Stepwise changes to a minibinder for a Bet v I/Major latex protein domain

The target was a Bet v I/Major latex protein domain-containing protein from Papaveroideae.

Target sequence: MRYELINEMRVNASASDIWAVYSSHDLPKLVVRLLPSAIESIDYIEGNGGVGSILRLVFPPGSVPLTYKEKFITIDHRRRLKEVLMIEGGFLAMGVTFCMDSFRIIDNSCIIRSI

Starting binder sequence: MRKKIVKKLMKKQFKKMARLARELISKIIKILIKKKFKKLLKKNDLSEEEIEEIIARALAKFPSITYQRNRFRFDDDDETEEEEFDVELEE

Folding the sequences together gives this model.
Amino acid sequence: MRYELINEMRVNASASDIWAVYSSHDLPKLVVRLLPSAIESIDYIEGNGGVGSILRLVFPPGSVPLTYKEKFITIDHRRRLKEVLMIEGGFLAMGVTFCMDSFRIIDNSCIIRSI
Amino acid sequence: MRKKIVKKLMKKQFKKMARLARELISKIIKILIKKKFKKLLKKNDLSEEEIEEIIARALAKFPSITYQRNRFRFDDDDETEEEEFDVELEE
Repeated sequence: MRYELINEMRVNASASDIWAVYSSHDLPKLVVRLLPSAIESIDYIEGNGGVGSILRLVFPPGSVPLTYKEKFITIDHRRRLKEVLMIEGGFLAMGVTFCMDSFRIIDNSCIIRSI
Repeated sequence: MRKKIVKKLMKKQFKKMARLARELISKIIKILIKKKFKKLLKKNDLSEEEIEEIIARALAKFPSITYQRNRFRFDDDDETEEEEFDVELEE
């Protein structure tokens, strides 16, 4: 049993500019600043934004999920691909056995996949 | 029975994620555009106020995202379902 979201957007910005933001170690701060009603906090538990970094996300009271940890598995600058694995809490606490988000940008199209 | 509840929950959550992803990307693009325009316009004989007005007008007319397609897929044994959906734009 597998659920998948494919979210494809065509954007008016260069792939390199978008990728620089998405691959930046400052992305968590930016996300919280830009989406303050959707995310309460994102903090590094381990690492500084590279592969192997572990983050904790906390969402507003009443949210499902309320919190989880994720790990950066892939940051491929050549392919402009970032893959992030849920490692604790979140949907894993609800019986999901595997959950990964991927982000990729090619030319002016970004594709976000959640499994 | 449990399977139907999980499917409904995941579909609801995926629609929320798609809406937030669009909002995030749009805001990021606006920041990038503003930064680039500010840098270019400061090389001209324009006041800070004139520069901000030009940027604000450009951002209002310039779509950050020109196309979006969202698909929800569900695979179970021999069965595959796929649904396209739109995210809510503001009022």

All structures and effects on binding were computed, and none was measured by experiment.

1. The first mutant introduced M10->Y, I31->F and I65->D into the starting binder, which served as the parent (the best design so far). Predicted affinity decreased. In the binder's helix, Y10 still lay against target Y3 but exchanged target F91 for V96, while F31 shifted from target L34 to L30. In the binder's loop, I65 had rested on target M9, and D65 gave up that contact. Replacing a hydrophobic side chain with a carboxylate beside methionine was a plausible cause, although the three changes were not separated.

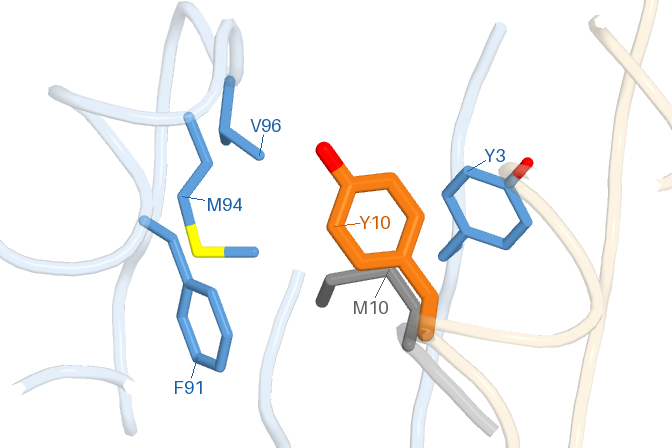
The M10->Y change with target Y3, F91, M94 and V96, showing the old side chain in gray, the new one in orange and the target's residues in blue. In every panel, a dashed line is a polar contact in that particular model; the description keeps to bonds found in a majority of the models.

2. A mutant with E23->Y, K27->L and Q68->M was predicted to bind more weakly than the parent. Y23 kept the contact with target L35. L27 still touched target L34 but could not donate the hydrogen bond that lysine had made to its backbone. On the binder's first strand, M68 likewise stayed against target M9 and lost a hydrogen bond to target N7. The more hydrophobic side chains reached no new partners, so they may have offered little in return for the lost polar bonds.

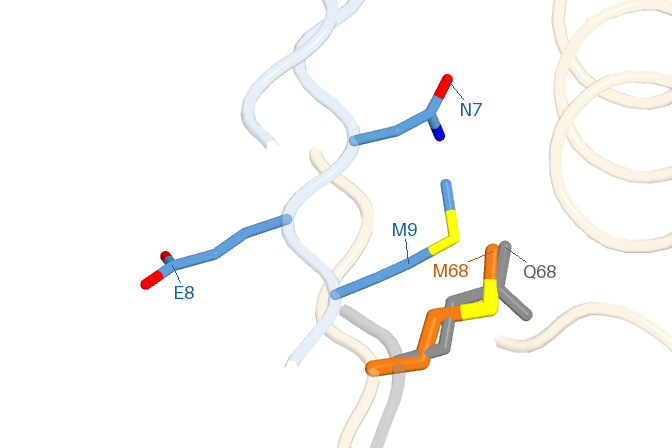
The Q68->M change with target N7, E8 and M9.

3. Combining F14->M, R22->H and R73->I left predicted affinity essentially unchanged. In the helix, M14 covered target Y3, E4 and L5 as phenylalanine had, and H22 took over arginine's contact with target M9. I73 preserved the backbone pairing with target E4 and added a side-chain contact there. Hydrogen bonds between strands use main-chain atoms, which probably explained the tolerance of so different a residue. The parent was retained.

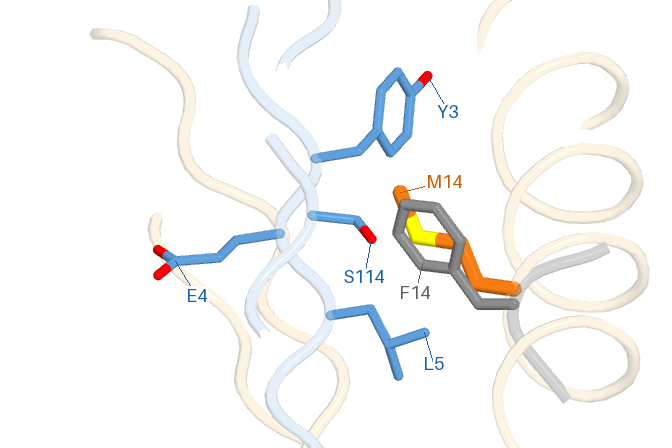
The F14->M change with target Y3, E4, L5 and S114.

4. The changes R2->Q, K27->M and Y67->M were together predicted to impair binding. Binder position 2 had no lasting contact with the target in either form. M67 kept the strand pairing with target R10 and also touched target E8. M27 lay against target L34 and L35 but lacked the hydrogen bond to the L34 backbone. Both mutants that removed K27 had now fared worse, suggesting that its amino group was useful, though neither tested it alone.

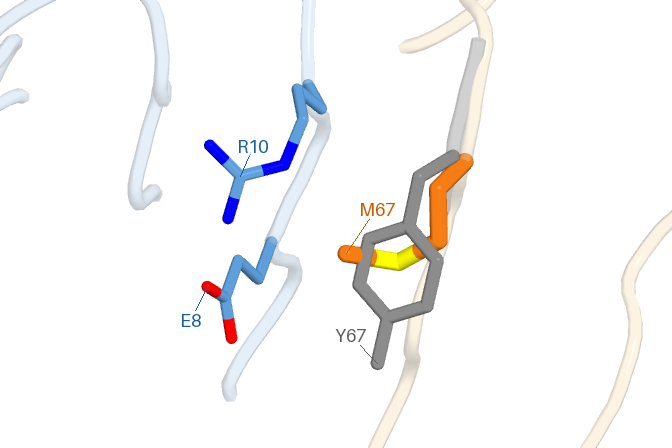
The Y67->M change with target E8 and R10.

5. With Y67->K and F72->Y, predicted affinity stayed near that of the parent, which was kept. K67 lost the side-chain contact with target R10 but maintained the backbone pairing. Y72 left target Y3 and only grazed target E4. Neither original aromatic contact therefore seemed essential.

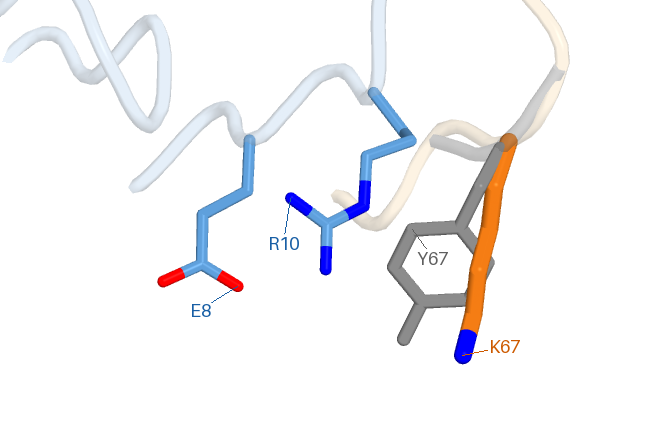
The Y67->K change with target E8 and R10.

6. The pair R73->H and F85->V had little predicted effect on binding and was not carried forward. H73 paired with the backbone of target E4 just as arginine had. On the binder's second strand, the short V85 no longer reached target L5. Binder F72 switched from target Y3 to L5, which may have compensated.

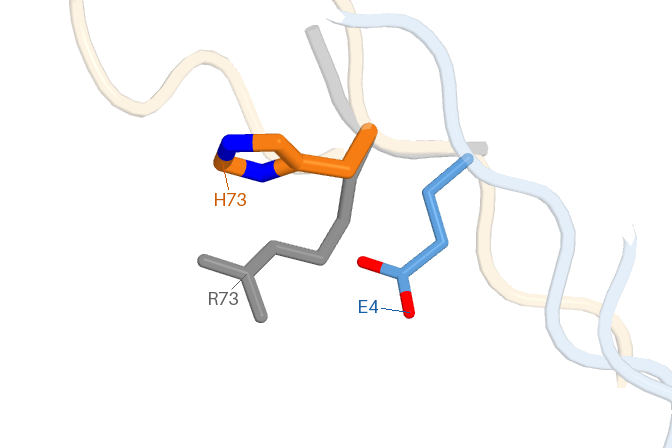
The R73->H change with target E4.

7. A mutant carrying I33->L and F85->L was predicted to bind about as tightly as the parent, which remained in place. I33 had only brushed target N12, and L33 made no persistent contact. L85 retained just a marginal contact with target L5. This second reduction in size at position 85 suggested that the phenyl ring contributed little.

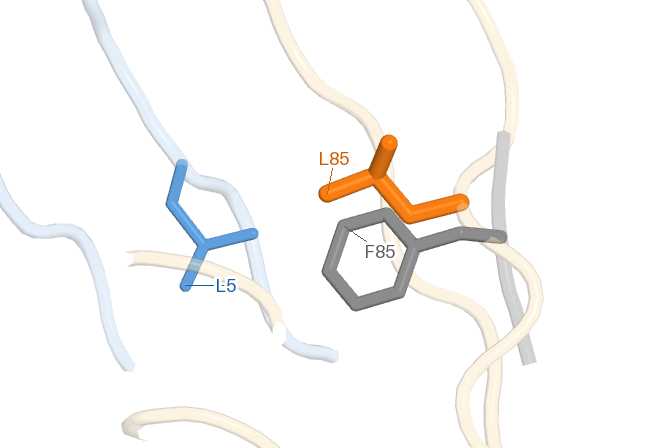
The F85->L change with target L5.

8. When M17->K and L32->V were introduced into the helix, predicted affinity increased. M17 had scarcely reached target L5 and S114. K17 lay against both, formed a salt bridge with target D101 and donated a hydrogen bond to S114. Lysine suited this mixed site because its hydrocarbon stem could cover leucine while its charged tip met polar partners. V32 simply kept leucine's contact with target D17, so K17 was the likelier source of the gain, although it was not tested alone. This mutant became the parent.

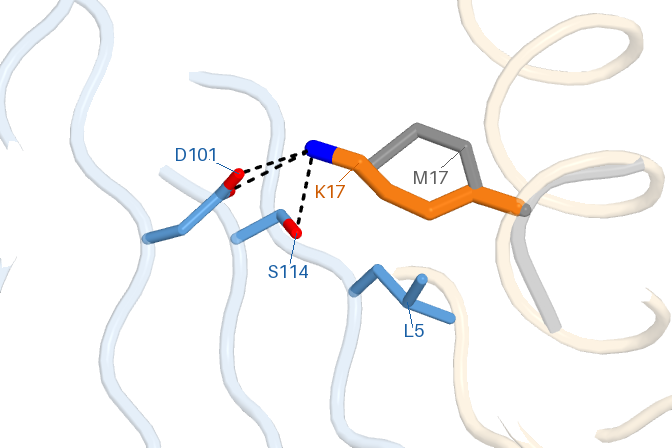
The M17->K change with target L5, D101 and S114.

9. Predicted affinity was lower for the mutant with K36->M and F72->A. The uncharged M36 lost the salt bridge that lysine had made from the helix to target D17. A72 was too small to replace the ring against target Y3, and the hydrogen bond from binder K17 to target S114 also disappeared. Because earlier mutants had lost the contact between position 72 and Y3 without a predicted penalty, the salt bridge was the stronger suspect, though a cavity left by alanine could also have mattered.

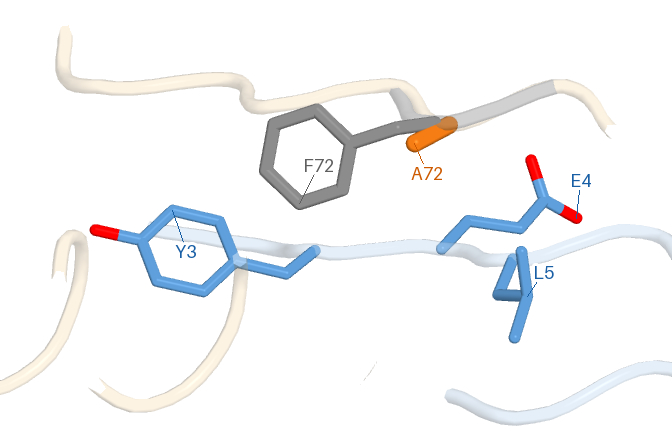
The F72->A change with target Y3, E4 and L5.

10. Changing R71->E and D76->S made no appreciable difference to predicted affinity, and the parent stood. E71 lost the side-chain contact with target I6 but still paired with its backbone. Position 76 remained at the fringe of target M1. Tolerance of a charge reversal suggested that position 71 contributed mainly through its main chain.

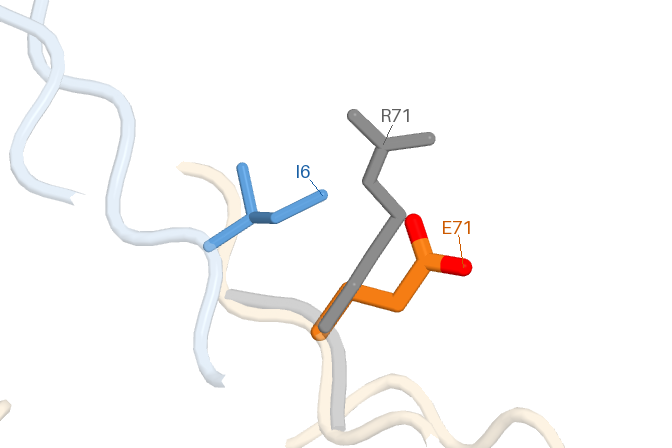
The R71->E change with target I6.

11. The mutant with F14->M and V32->I matched the parent closely in predicted affinity and was set aside. F14 had touched target Y3, E4, L5 and S114, whereas M14 settled on target L5 and F91. The larger I32 extended beyond target D17 to I18 and V21. Gains and losses may have balanced, and the added hydrophobic contacts brought no evident net benefit.

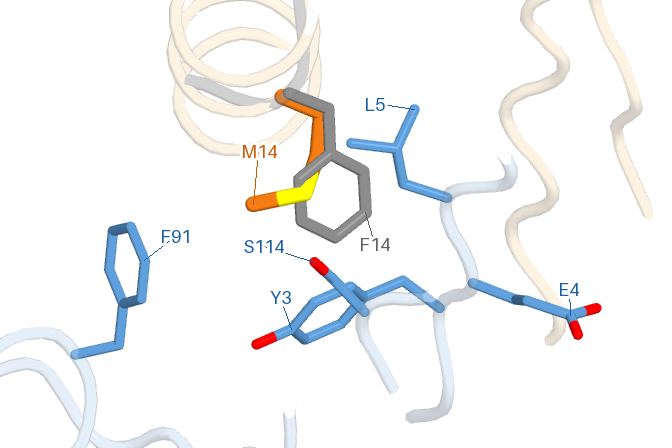
The F14->M change with target Y3, E4, L5, F91 and S114.

12. Together, Q13->L, F14->M and Q68->M were predicted to improve binding. In the helix, Q13 had touched target F91 and hydrogen-bonded to the backbone of target V64. L13 gave up that bond and nestled among target V64, F91 and M94, a nonpolar patch well matched to leucine. M14 bordered it, contacting target Y3, L5 and F91. M68 lay against target N7 and M9, and binder N70 now supplied a hydrogen bond to N7 in place of Q68. F14->M had appeared in two neutral mutants and Q68->M in a poorer one, so L13 seemed the likeliest contributor, perhaps in concert with M14. All three changes passed into the new parent.

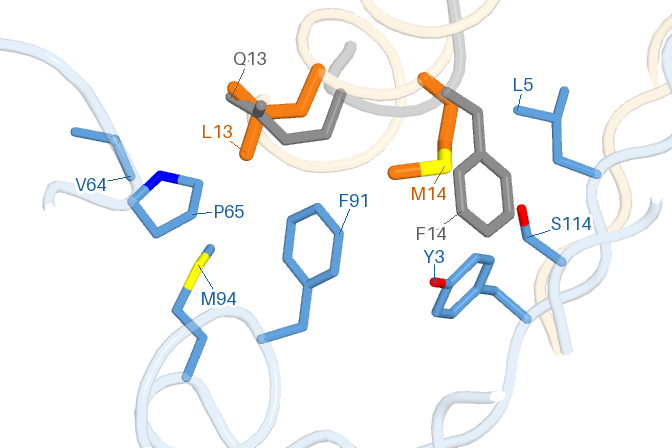
The F14->M and Q13->L changes with target Y3, L5, V64, F91 and M94.

13. The combination R73->I, D75->P and E91->N sharply decreased predicted affinity. I73 still paired with target E4, and binder position 91 stayed away from the interface. P75 touched target R2 but lost the backbone hydrogen bond, which proline cannot donate. In the helix, M14 lost target F91 and K17 lost target L5. These losses hinted at a wider shift in the fit, but the contacts did not reveal which change caused it, and R73->I had been tolerated in mutant 3.

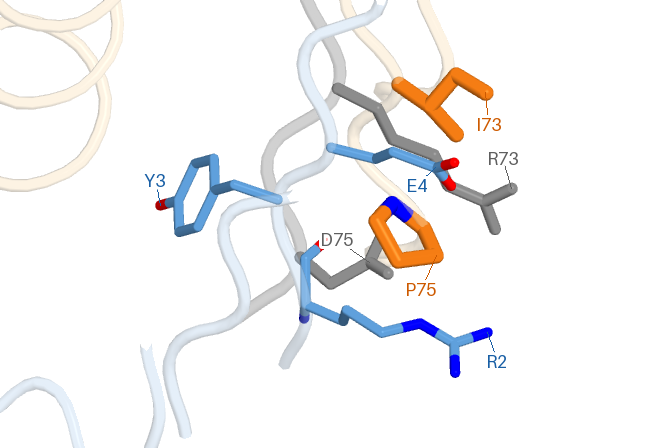
The R73->I and D75->P changes with target R2, Y3 and E4.

14. A mutant with K17->Y, I28->Q and I31->D was predicted to bind much more weakly than the parent. Y17 kept contact with target L5 but replaced the salt bridge to target D101 with a hydrogen bond and lost the bond to target S114. Q28 left target V21 for Y22 and L34, hydrogen-bonding to Y22. I31 had covered target L30 and L34, whereas D31 hardly reached the target. Removing a paired charge while placing polar groups on a hydrophobic face probably accounted for the drop, though each change's share was unknown.

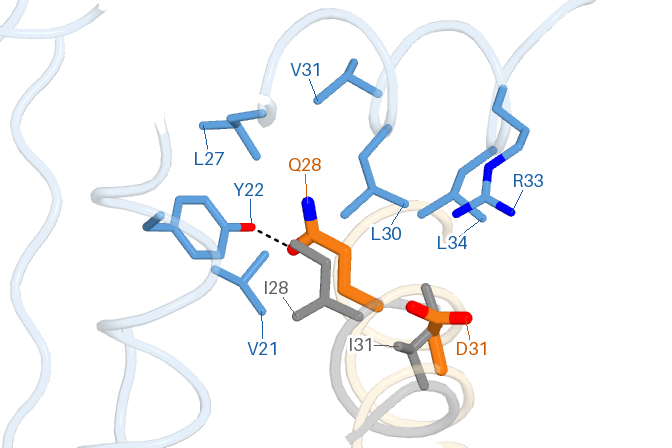
The I28->Q and I31->D changes with target V21, Y22, L30, R33 and L34.

15. Predicted affinity barely moved with R69->K and R71->K, so the parent was kept. The lysines preserved both the positive charge and the backbone pairing with target E8 and I6, respectively. Neither arginine side chain had held a steady contact in this parent, so there was apparently little to lose.

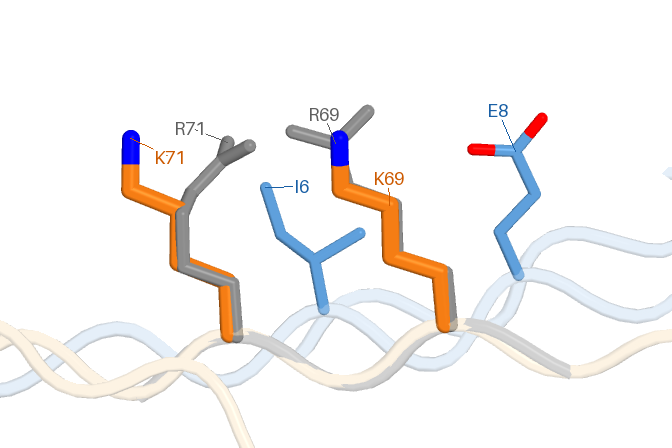
The R69->K and R71->K changes with target I6 and E8.

16. The changes I33->L and D75->P were predicted to leave binding about the same and were not adopted. L33 rested on target A13 as isoleucine had. P75 again lost the backbone bond to target R2 but lay against target R2 and Y3. Binder R73 and D76 gained salt bridges to target E4 and R2, respectively, which may have offset the loss. Proline alone therefore seemed insufficient to explain mutant 13, in which I73 could not have formed the bridge to E4.

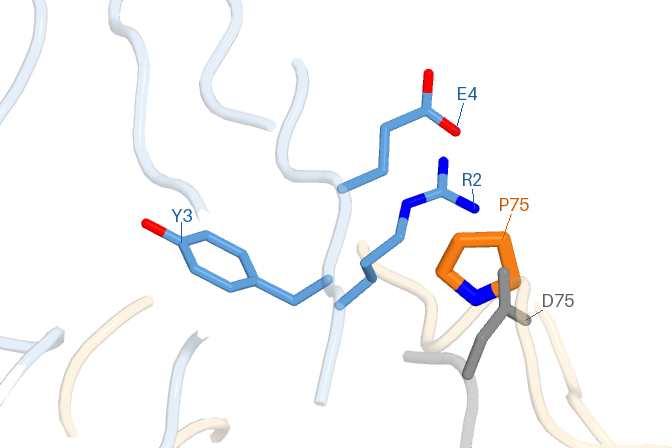
The D75->P change, with the old binder laid onto the new pose, beside target R2, Y3 and E4.

The best design was mutant 12, which carried Q13->L, F14->M, M17->K, L32->V and Q68->M. Its predicted affinity was much higher than that of the starting binder, and its interface was modelled with confidence.

Final binder sequence: MRKKIVKKLMKKLMKKKARLARELISKIIKIVIKKKFKKLLKKNDLSEEEIEEIIARALAKFPSITYMRNRFRFDDDDETEEEEFDVELEE

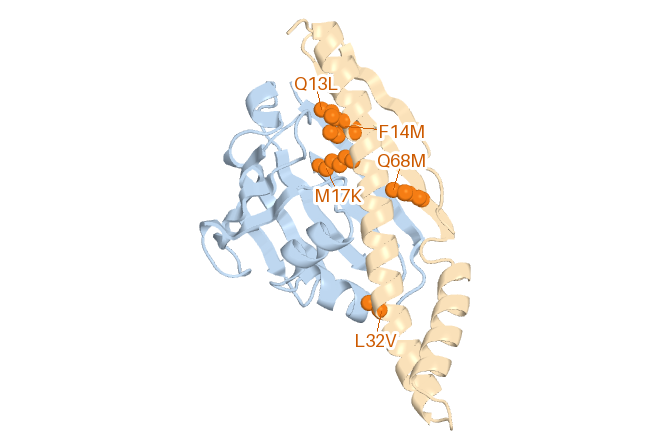
The final complex, with the target in pale blue, the binder in pale orange and the side chains that differ from the start as orange spheres.

Overall, the predictions favored a binder that paired a strand with target residues R2 to N12 and laid a long helix across the adjoining hydrophobic surface. The pairing, made by binder residues 64 to 75, tolerated varied side chains at 67, 69, 71 and 73. The helix appeared more selective. The favored design placed leucine at 13 against target V64, F91 and M94, with methionine at 10 and a methionine at 14, where phenylalanine also served. Aliphatic residues at 24, 25, 28, 29 and 31 covered the target surface that included I18, V21, Y22, L30, L34 and L35, while binder I65 and M68 met target M9.

The predictions also favored lysine at binder position 17 for target D101 and S114, at 27 for the backbone of target L34, and at 36 for target D17. They argued against removing these lysines, putting polar or acidic residues at 28, 31 or 65, or combining isoleucine at 73 with proline at 75. Since every mutant carried several changes, these preferences for individual positions remained inferences.